Mutating a minibinder against an archaeal HEAT repeat protein

The target is a HEAT repeat domain-containing protein from a Candidatus Bathyarchaeota archaeon.

Target sequence: MEKWQEELLELIRNNQFREVVNRAVKIAKETGRYDEVARFLIGAGSGAGCRDEESAIMLIQEAEKIARDATVRDLARRAITVIRS

Starting binder sequence: MSKKELKKLLLEFKKKIKSLKKINKEAFKNGEEVSKEDIDEVLMMGLKVVSKNDQDDPELIDMLMSLLAQLRRIVRQIRNGPSLEELEEEED

The predicted pose of the binder on its target:
């Protein structure tokens, strides 16, 4: 697991979801890895530890904003649907 | 990642969800809690599959969404316990 992924997971474990979003945006801009960061946020919101619906949706909505690839944006929208169902 | 590699990951993910469901059933029968390590393993697999998915195949995406829904349900059951309806069905 890469260092930026470990950093974001630590913030998630501490329920610092606003900071996860802020840090993820910075990482995407600094590295140029927009779609990789977006997919990570979708995975984190969908499966990796968000206990409540609101926090999960916050992460995945930010992933939709970060993503450059239409397929990743579509994945984000589908994941939100799963969470709300 | 290739389509074949993603299918393989999705099948592995499905197996891990199935295993977690079995662990939860056994733990419930024995009055035990499911270990945090067992839950985290499957949650990390879910993150891995989503993070590495670079395919736009509708069938694979549908399978992924179905598995994520199943994962969300089993984790919620483990953390919150079975619903009153689930308990009443088993007793009847």
């Amino acid at each position: 697991m890469e260092k930026w992924q470990e950093e974001l997971l630590e913030l998630i474990r501490n329920n610092q979801f606003r900071e996860v979003v802020n840090r993820a945006v910075k990482i995407a801009k600094e590295t140029g890895r927009y779609d990789e960061v977006a997919r990570f946020l979708i995975g984190a919101g969908s499966g990796a530890g968000c206990r409540d619906e609101e926090s999960a949706i916050m992460l995945i909505q930010e992933a939709e904003k970060i993503a450059r690839d239409a397929t990743v944006r579509d994945l984000a929208r589908r994941a939100i649907t799963v969470i709300r169902s | 990642m290739s389509k074949k590699e993603l299918k393989k990951l999705l099948l592995e993910f499905k197996k891990k969800i199935k295993s977690l469901k079995k662990i939860n059933k056994e733990a419930f029968k024995n009055g035990e809690e499911v270990s945090k390590e067992d839950i985290d393993e499957v949650l990390m697999m879910g993150l891995k599959v989503v993070s590495k998915n670079d395919q736009d195949d509708p069938e694979l995406i549908d399978m992924l969404m179905s598995l994520l829904a199943q994962l969300r349900r089993i984790v919620r059951q483990i953390r919150n316990g079975p619903s009153l309806e689930e308990l009443e069905e088993e007793e009847d």

All structures and binding changes here come from a model's predictions for each variant, not from measurements.

Would S51A make the binder better? Its Ser51, in the second helix, brushes the target's Arg39 and Phe40.

Prediction: Probably not; it looks worse than the starting baseline. Alanine grazes only Arg39, so the serine hydroxyl may help the fit.

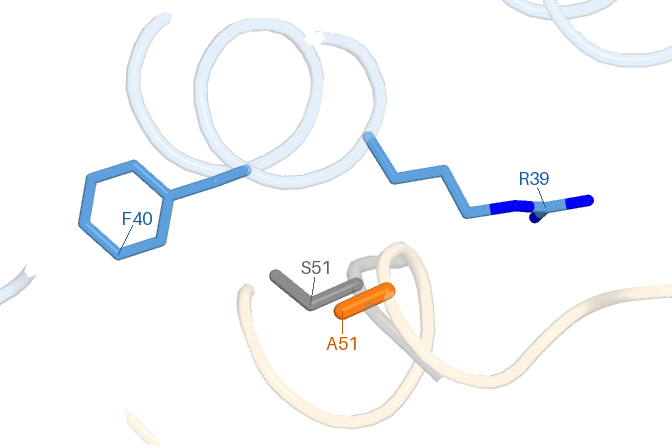
S51A beside target Arg39 and Phe40, with the old side chain gray, the new one orange and target residues blue. Dashes in these pictures mark polar contacts in a single prediction; a bond that most other predictions lack is treated as absent in the text.

The binder's Leu71, in the third helix, lightly touches target Gly47. Claim: L71G is predicted to be a better binder than the baseline. Agree or disagree?

Prediction: Disagree; it binds worse. The contact disappears, and removing leucine's bulk may loosen the helix.

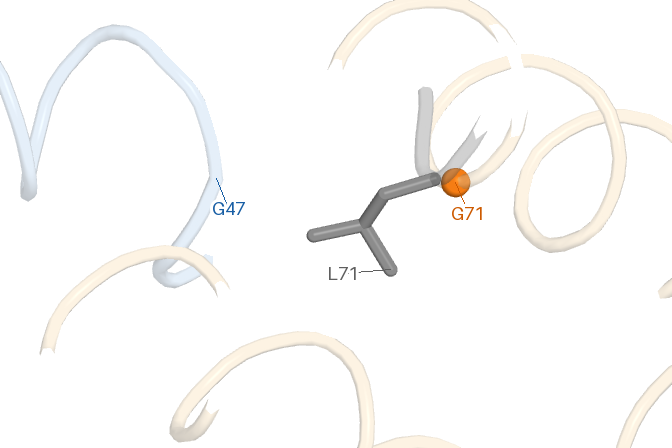
L71G near target Gly47.

Is M65F likely to harm binding? The binder's Met65, also in the third helix, rests against target Arg78 and Val82.

Prediction: Yes, likely harmful. Phenylalanine keeps those contacts and adds target Leu75 and Ala79, but its rigid ring may fit less comfortably than flexible methionine.

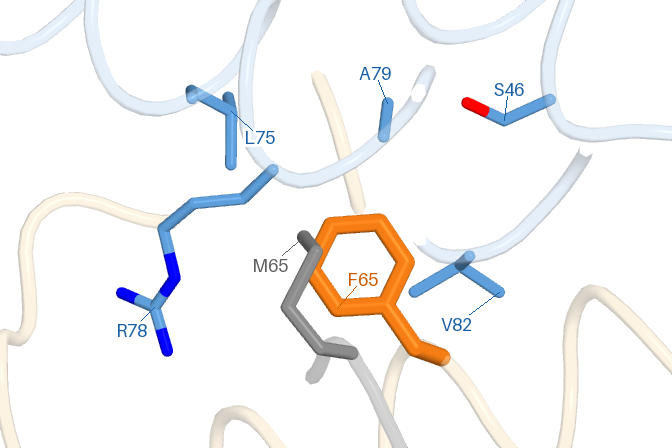
M65F among target Leu75, Arg78, Ala79 and Val82.

Do D62N and L71N together affect predicted binding? The binder's Asp62 forms a salt bridge with target Arg78, while Leu71 grazes target Gly47.

Prediction: They seem to: binding weakens. Neutral Asn62 loses the bridge, Asn71 skims target Ser46, Gly47 and Ala48, and binder Val75 meets target Arg51. The lost charge pair is a plausible cause, but either mutation could be responsible.

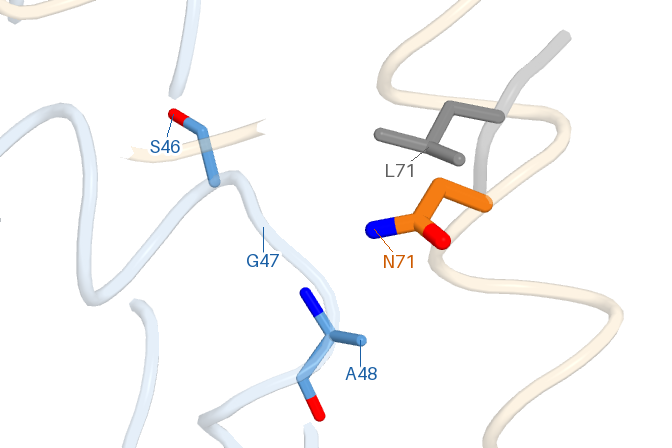
L71N beside target Ser46, Gly47 and Ala48.

Is R72K predicted to bind more tightly than the baseline? The binder's Arg72, in the third helix, lies against target Ile83.

Prediction: Yes, more tightly, and this design becomes the baseline. Lysine keeps the Ile83 contact and hydrogen bonds to the backbone of target Ser85, while binder Arg79 gains a bond to the target's Cys50 backbone. Lysine's compact tip probably suits this spot.

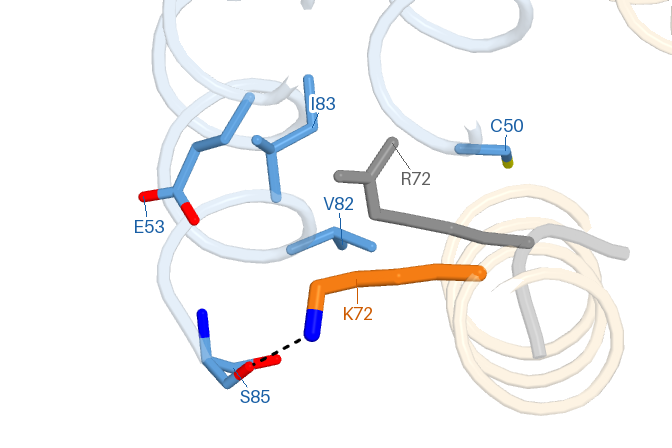
R72K near target Cys50, Ile83 and Ser85.

Would K72P make the binder better? It replaces the lysine now touching target Ile83 and Ser85.

Prediction: Probably not; it looks far worse, and the model cannot place the binder reliably. Proline cannot make lysine's hydrogen bond and probably distorts the helix.

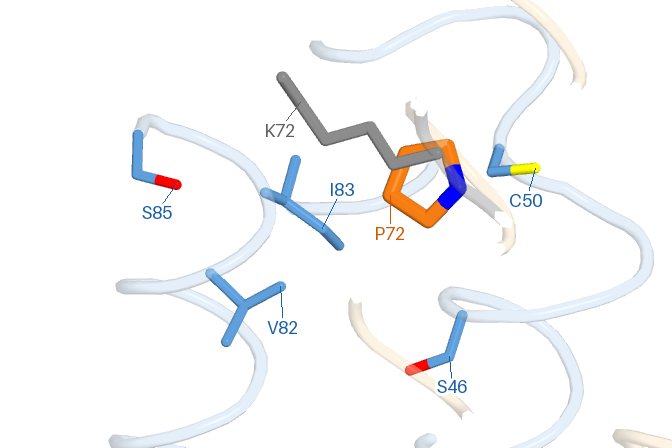
K72P with target Val82, Ile83 and Ser85.

The binder's Val75, in the third helix, has no consistent target contact. Claim: V75K is predicted to be a better binder than the baseline. Agree or disagree?

Prediction: Disagree; it's about equal, so valine stays. Lysine just reaches target Ser46 and Cys50, while binder Arg79 loses its bond to Cys50. These changes may offset each other.

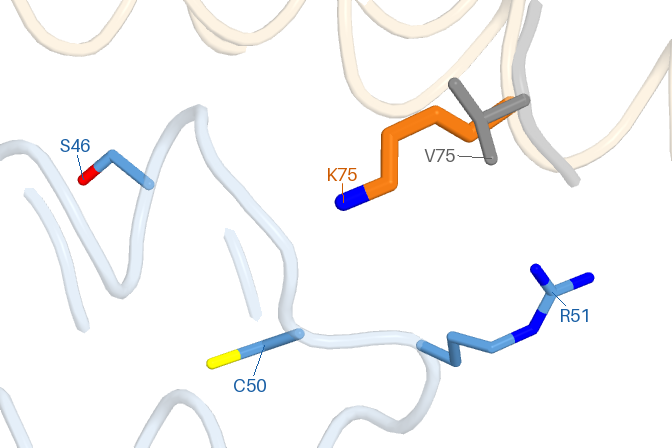
V75K near target Ser46, Cys50 and Arg51.

Is L71A likely to harm binding? In this baseline, the binder's Leu71 has no lasting contact with the target.

Prediction: Yes, likely harmful. Alanine makes none either, and binder Arg79 loses its bond to target Cys50. Since alanine favors helices yet also fares worse, leucine's bulk may support the interface indirectly.

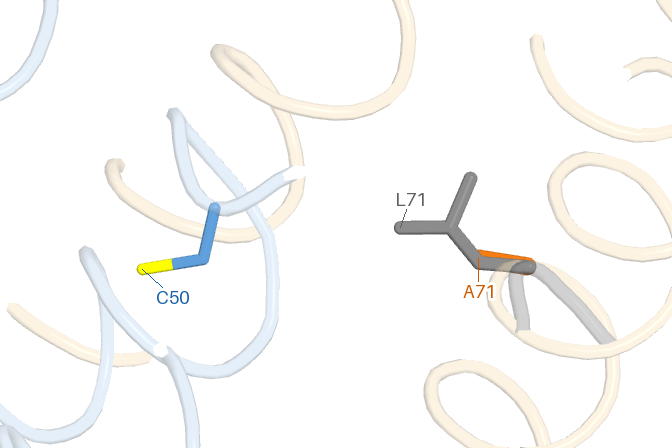
L71A with target Cys50.

Does L47F affect predicted binding? The binder's Leu47, in the second helix, nestles against target Phe40, Gly43 and Ala44.

Prediction: It seems to: binding weakens. Phenylalanine keeps those neighbors and adds target Ala48, but this nonpolar patch may accommodate leucine's shape better.

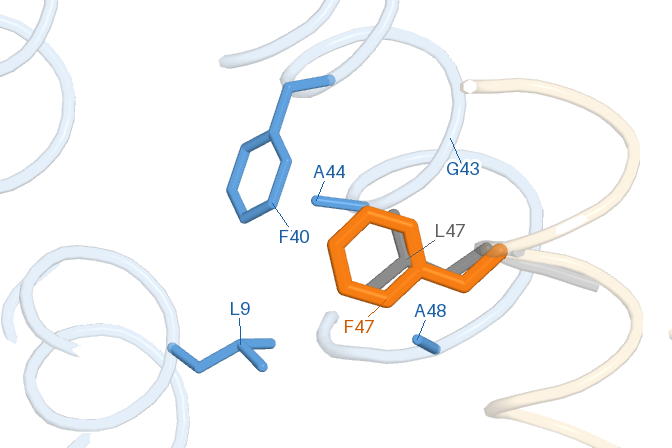
L47F among target Phe40, Gly43, Ala44 and Ala48.

Is D54N expected to bind more tightly than the baseline? The binder's Asp54, in a loop, makes glancing contact with target Arg39.

Prediction: No, far less tightly. Asparagine makes the same light contact, so contacts don't explain the drop. Aspartate's negative charge may matter near the arginine.

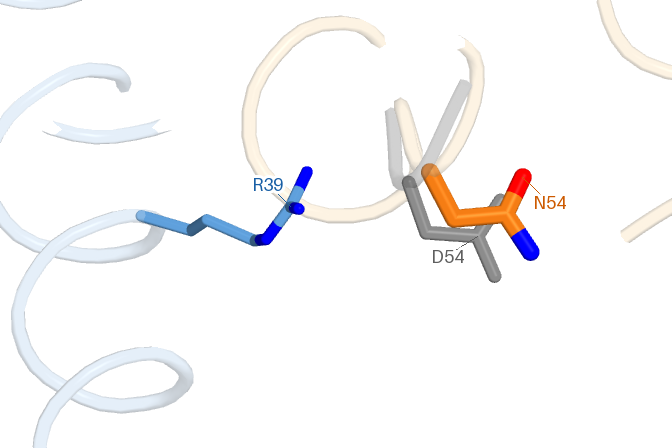
D54N beside target Arg39.

Would L43G make the binder better? Its Leu43, in the second helix, presses against target Gly47.

Prediction: Probably, yes, and this design becomes the baseline. Glycine only brushes target Gly47 and Ala48. Losing the side chain may let the two backbones sit closer.

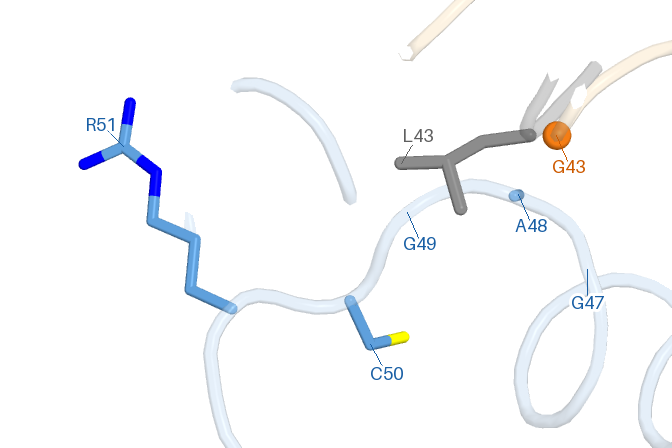
L43G near target Gly47 and Ala48.

The binder's Gly46, a turn further along, makes no consistent target contact. Claim: G46S is predicted to be a better binder than the baseline. Agree or disagree?

Prediction: Disagree; it binds worse. Serine grazes target Gly43, Ser46 and Gly47, and binder Ser51 loses its packing against target Phe40. Even a small side chain may crowd these helices.

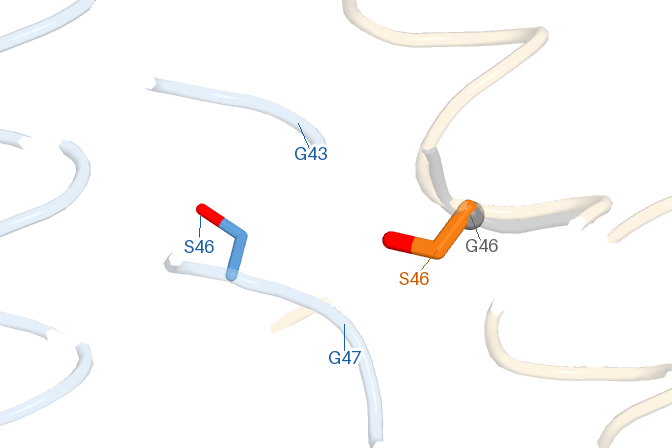
G46S facing target Gly43, Ser46 and Gly47.

Are V50Q and L71N together likely to harm binding? The binder's Val50 sits against target Ile42 and Gly43, and Leu71 now rests on target Gly47.

Prediction: Yes, likely very harmful, with no dependable bound arrangement. Both mutations put polar amides at nonpolar contacts, a probable cost, though their effects cannot be separated.

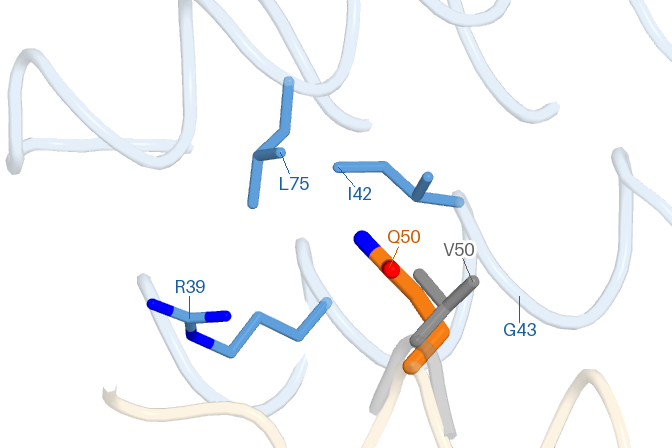
V50Q with target Ile42 and Gly43.

Does L47K affect predicted binding? The binder's Leu47 still covers target Phe40, Gly43 and Ala44.

Prediction: It seems to: binding weakens sharply, and the binder's position becomes uncertain. Burying a charge against this nonpolar patch is probably costly.

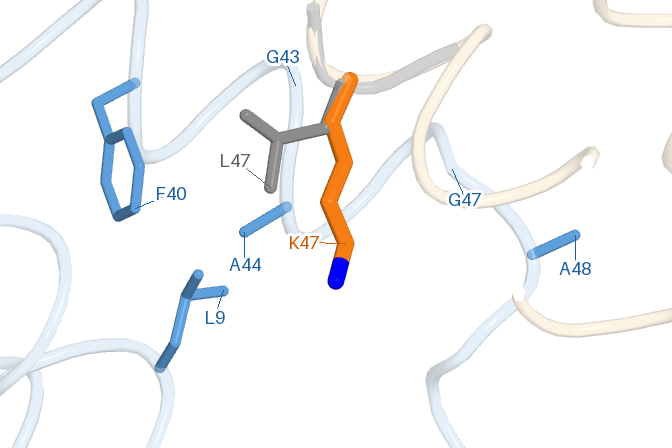
L47K with target Phe40, Gly43 and Ala44.

Is a design with K52N and N53A predicted to bind more tightly than the baseline? The binder's Lys52 ends the second helix without steady target contact, and Asn53, in the following loop, skims target Arg39 and Leu75.

Prediction: Yes, more tightly, so both mutations join the baseline. Asn52 stays clear of the target and Ala53 grazes only Arg39. Binder Leu47 gains packing with target Ala48, while binder Ser51 and Ile61 lose theirs with target Phe40 and Arg78, respectively. The binder may settle differently, but neither mutation can be credited alone.

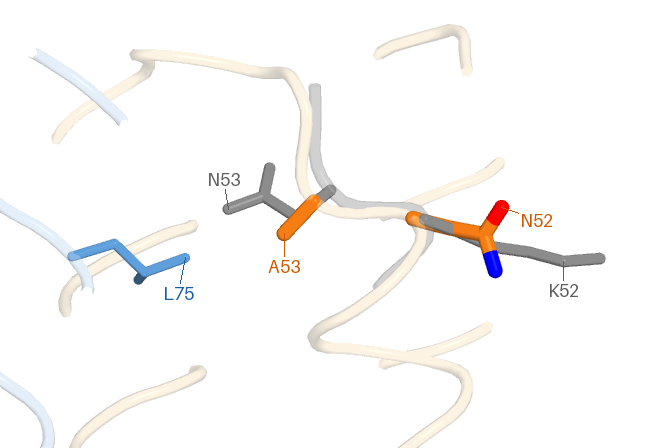
K52N and N53A with target Leu75.

Would R79K make the binder better? Its Arg79, in the third helix, hydrogen bonds to the backbone of target Arg51, close to that residue's own positive charge.

Prediction: Probably not; it looks unchanged, and arginine stays. Lysine only grazes Arg51, perhaps trading the hydrogen bond for less repulsion.

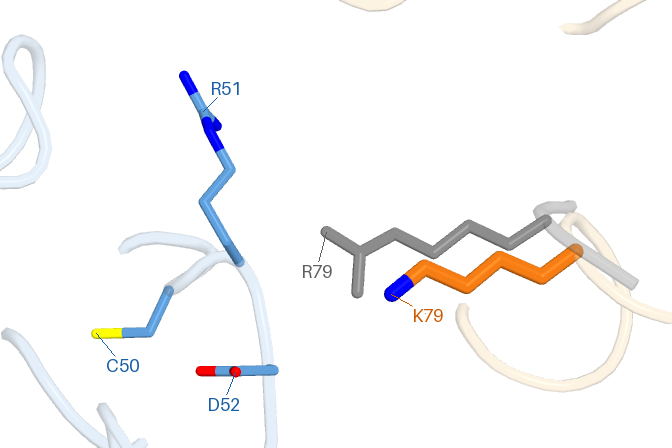
R79K near target Cys50, Arg51 and Asp52.

The binder's Lys29, in the first helix, has no steady target contact, while Asp40, in the second, brushes target Arg51. Claim: K29D with D40E is predicted to be a better binder than the baseline. Agree or disagree?

Prediction: Disagree; it's about equal, and neither is kept. Asp29 stays out of contact, Glu40 forms a salt bridge with target Arg13, and binder Arg79 no longer sits near target Arg51's charge. These apparent gains don't show in the outcome, perhaps because exposed charges are screened by water.

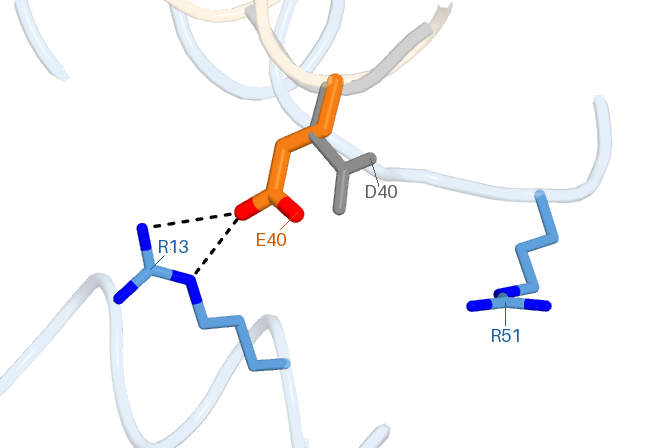
D40E with target Arg13 and Arg51.

Is L6Y likely to harm binding? The binder's Leu6, in the first helix, has no regular contact with the target.

Prediction: No, likely neutral, and the baseline stands. Tyrosine also lies away from the interface, which probably explains the indifference.

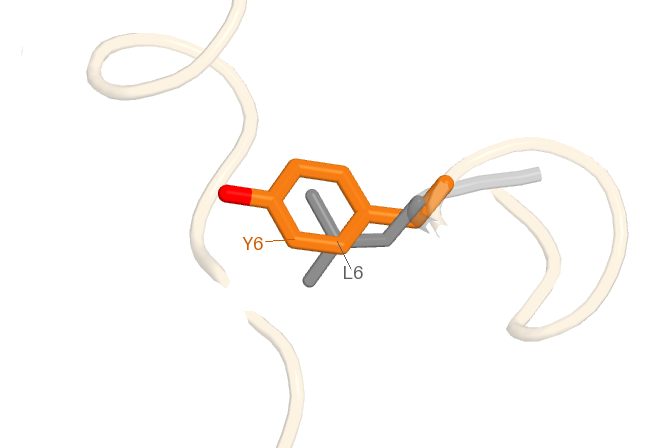
L6Y, with no target residue close enough to draw.

The best design overall carries L43G, K52N, N53A and R72K. It is predicted to bind far better than the start, with a confidently modelled interface.

Final binder sequence: MSKKELKKLLLEFKKKIKSLKKINKEAFKNGEEVSKEDIDEVGMMGLKVVSNADQDDPELIDMLMSLLAQLKRIVRQIRNGPSLEELEEEED

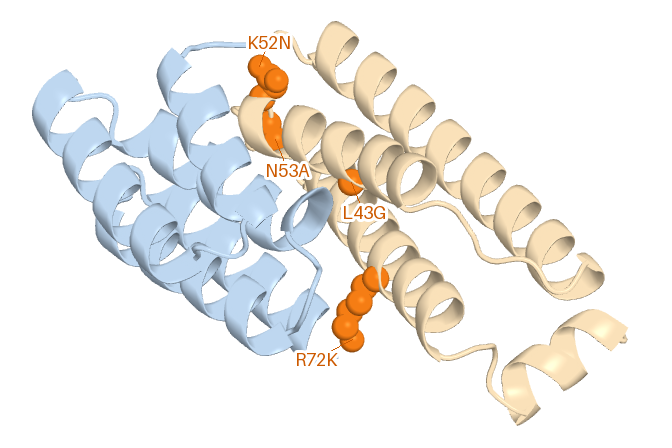
The final complex, with the target pale blue, the binder pale orange and side chains changed from the start as orange spheres.

The predictions favor a close, mostly nonpolar fit between the binder's second helix and the target stretch from Phe40 to Ala48. Binder positions 43 and 46 prefer glycine, and in the final model the binder's Gly43 makes a backbone hydrogen bond with target Ala48. Binder Leu47 and Val50 supply medium-sized nonpolar side chains, and Met44 covers target Leu9. Near target Arg39, the favored binder residues are Ser51, negatively charged Asp54, and the Asn52 and Ala53 pair.

On the binder's third helix, the predictions favor flexible Met65 against target Leu75 and Arg78, bulky Leu71, and Lys72 bonding to the backbone of target Ile83 and Ser85. Binder Leu68 rests on target Ser46, and binder Asp62 pairs with target Arg78, though neither is tested alone.

They disfavor aromatic rings in place of binder Leu47 or Met65, a charge at 47, proline at 72, shrinking Leu71, neutralizing Asp54, and polar amides at 50 and 71 together. Extra contacts alone do not mean better predicted binding against this target, and removing a side chain can help.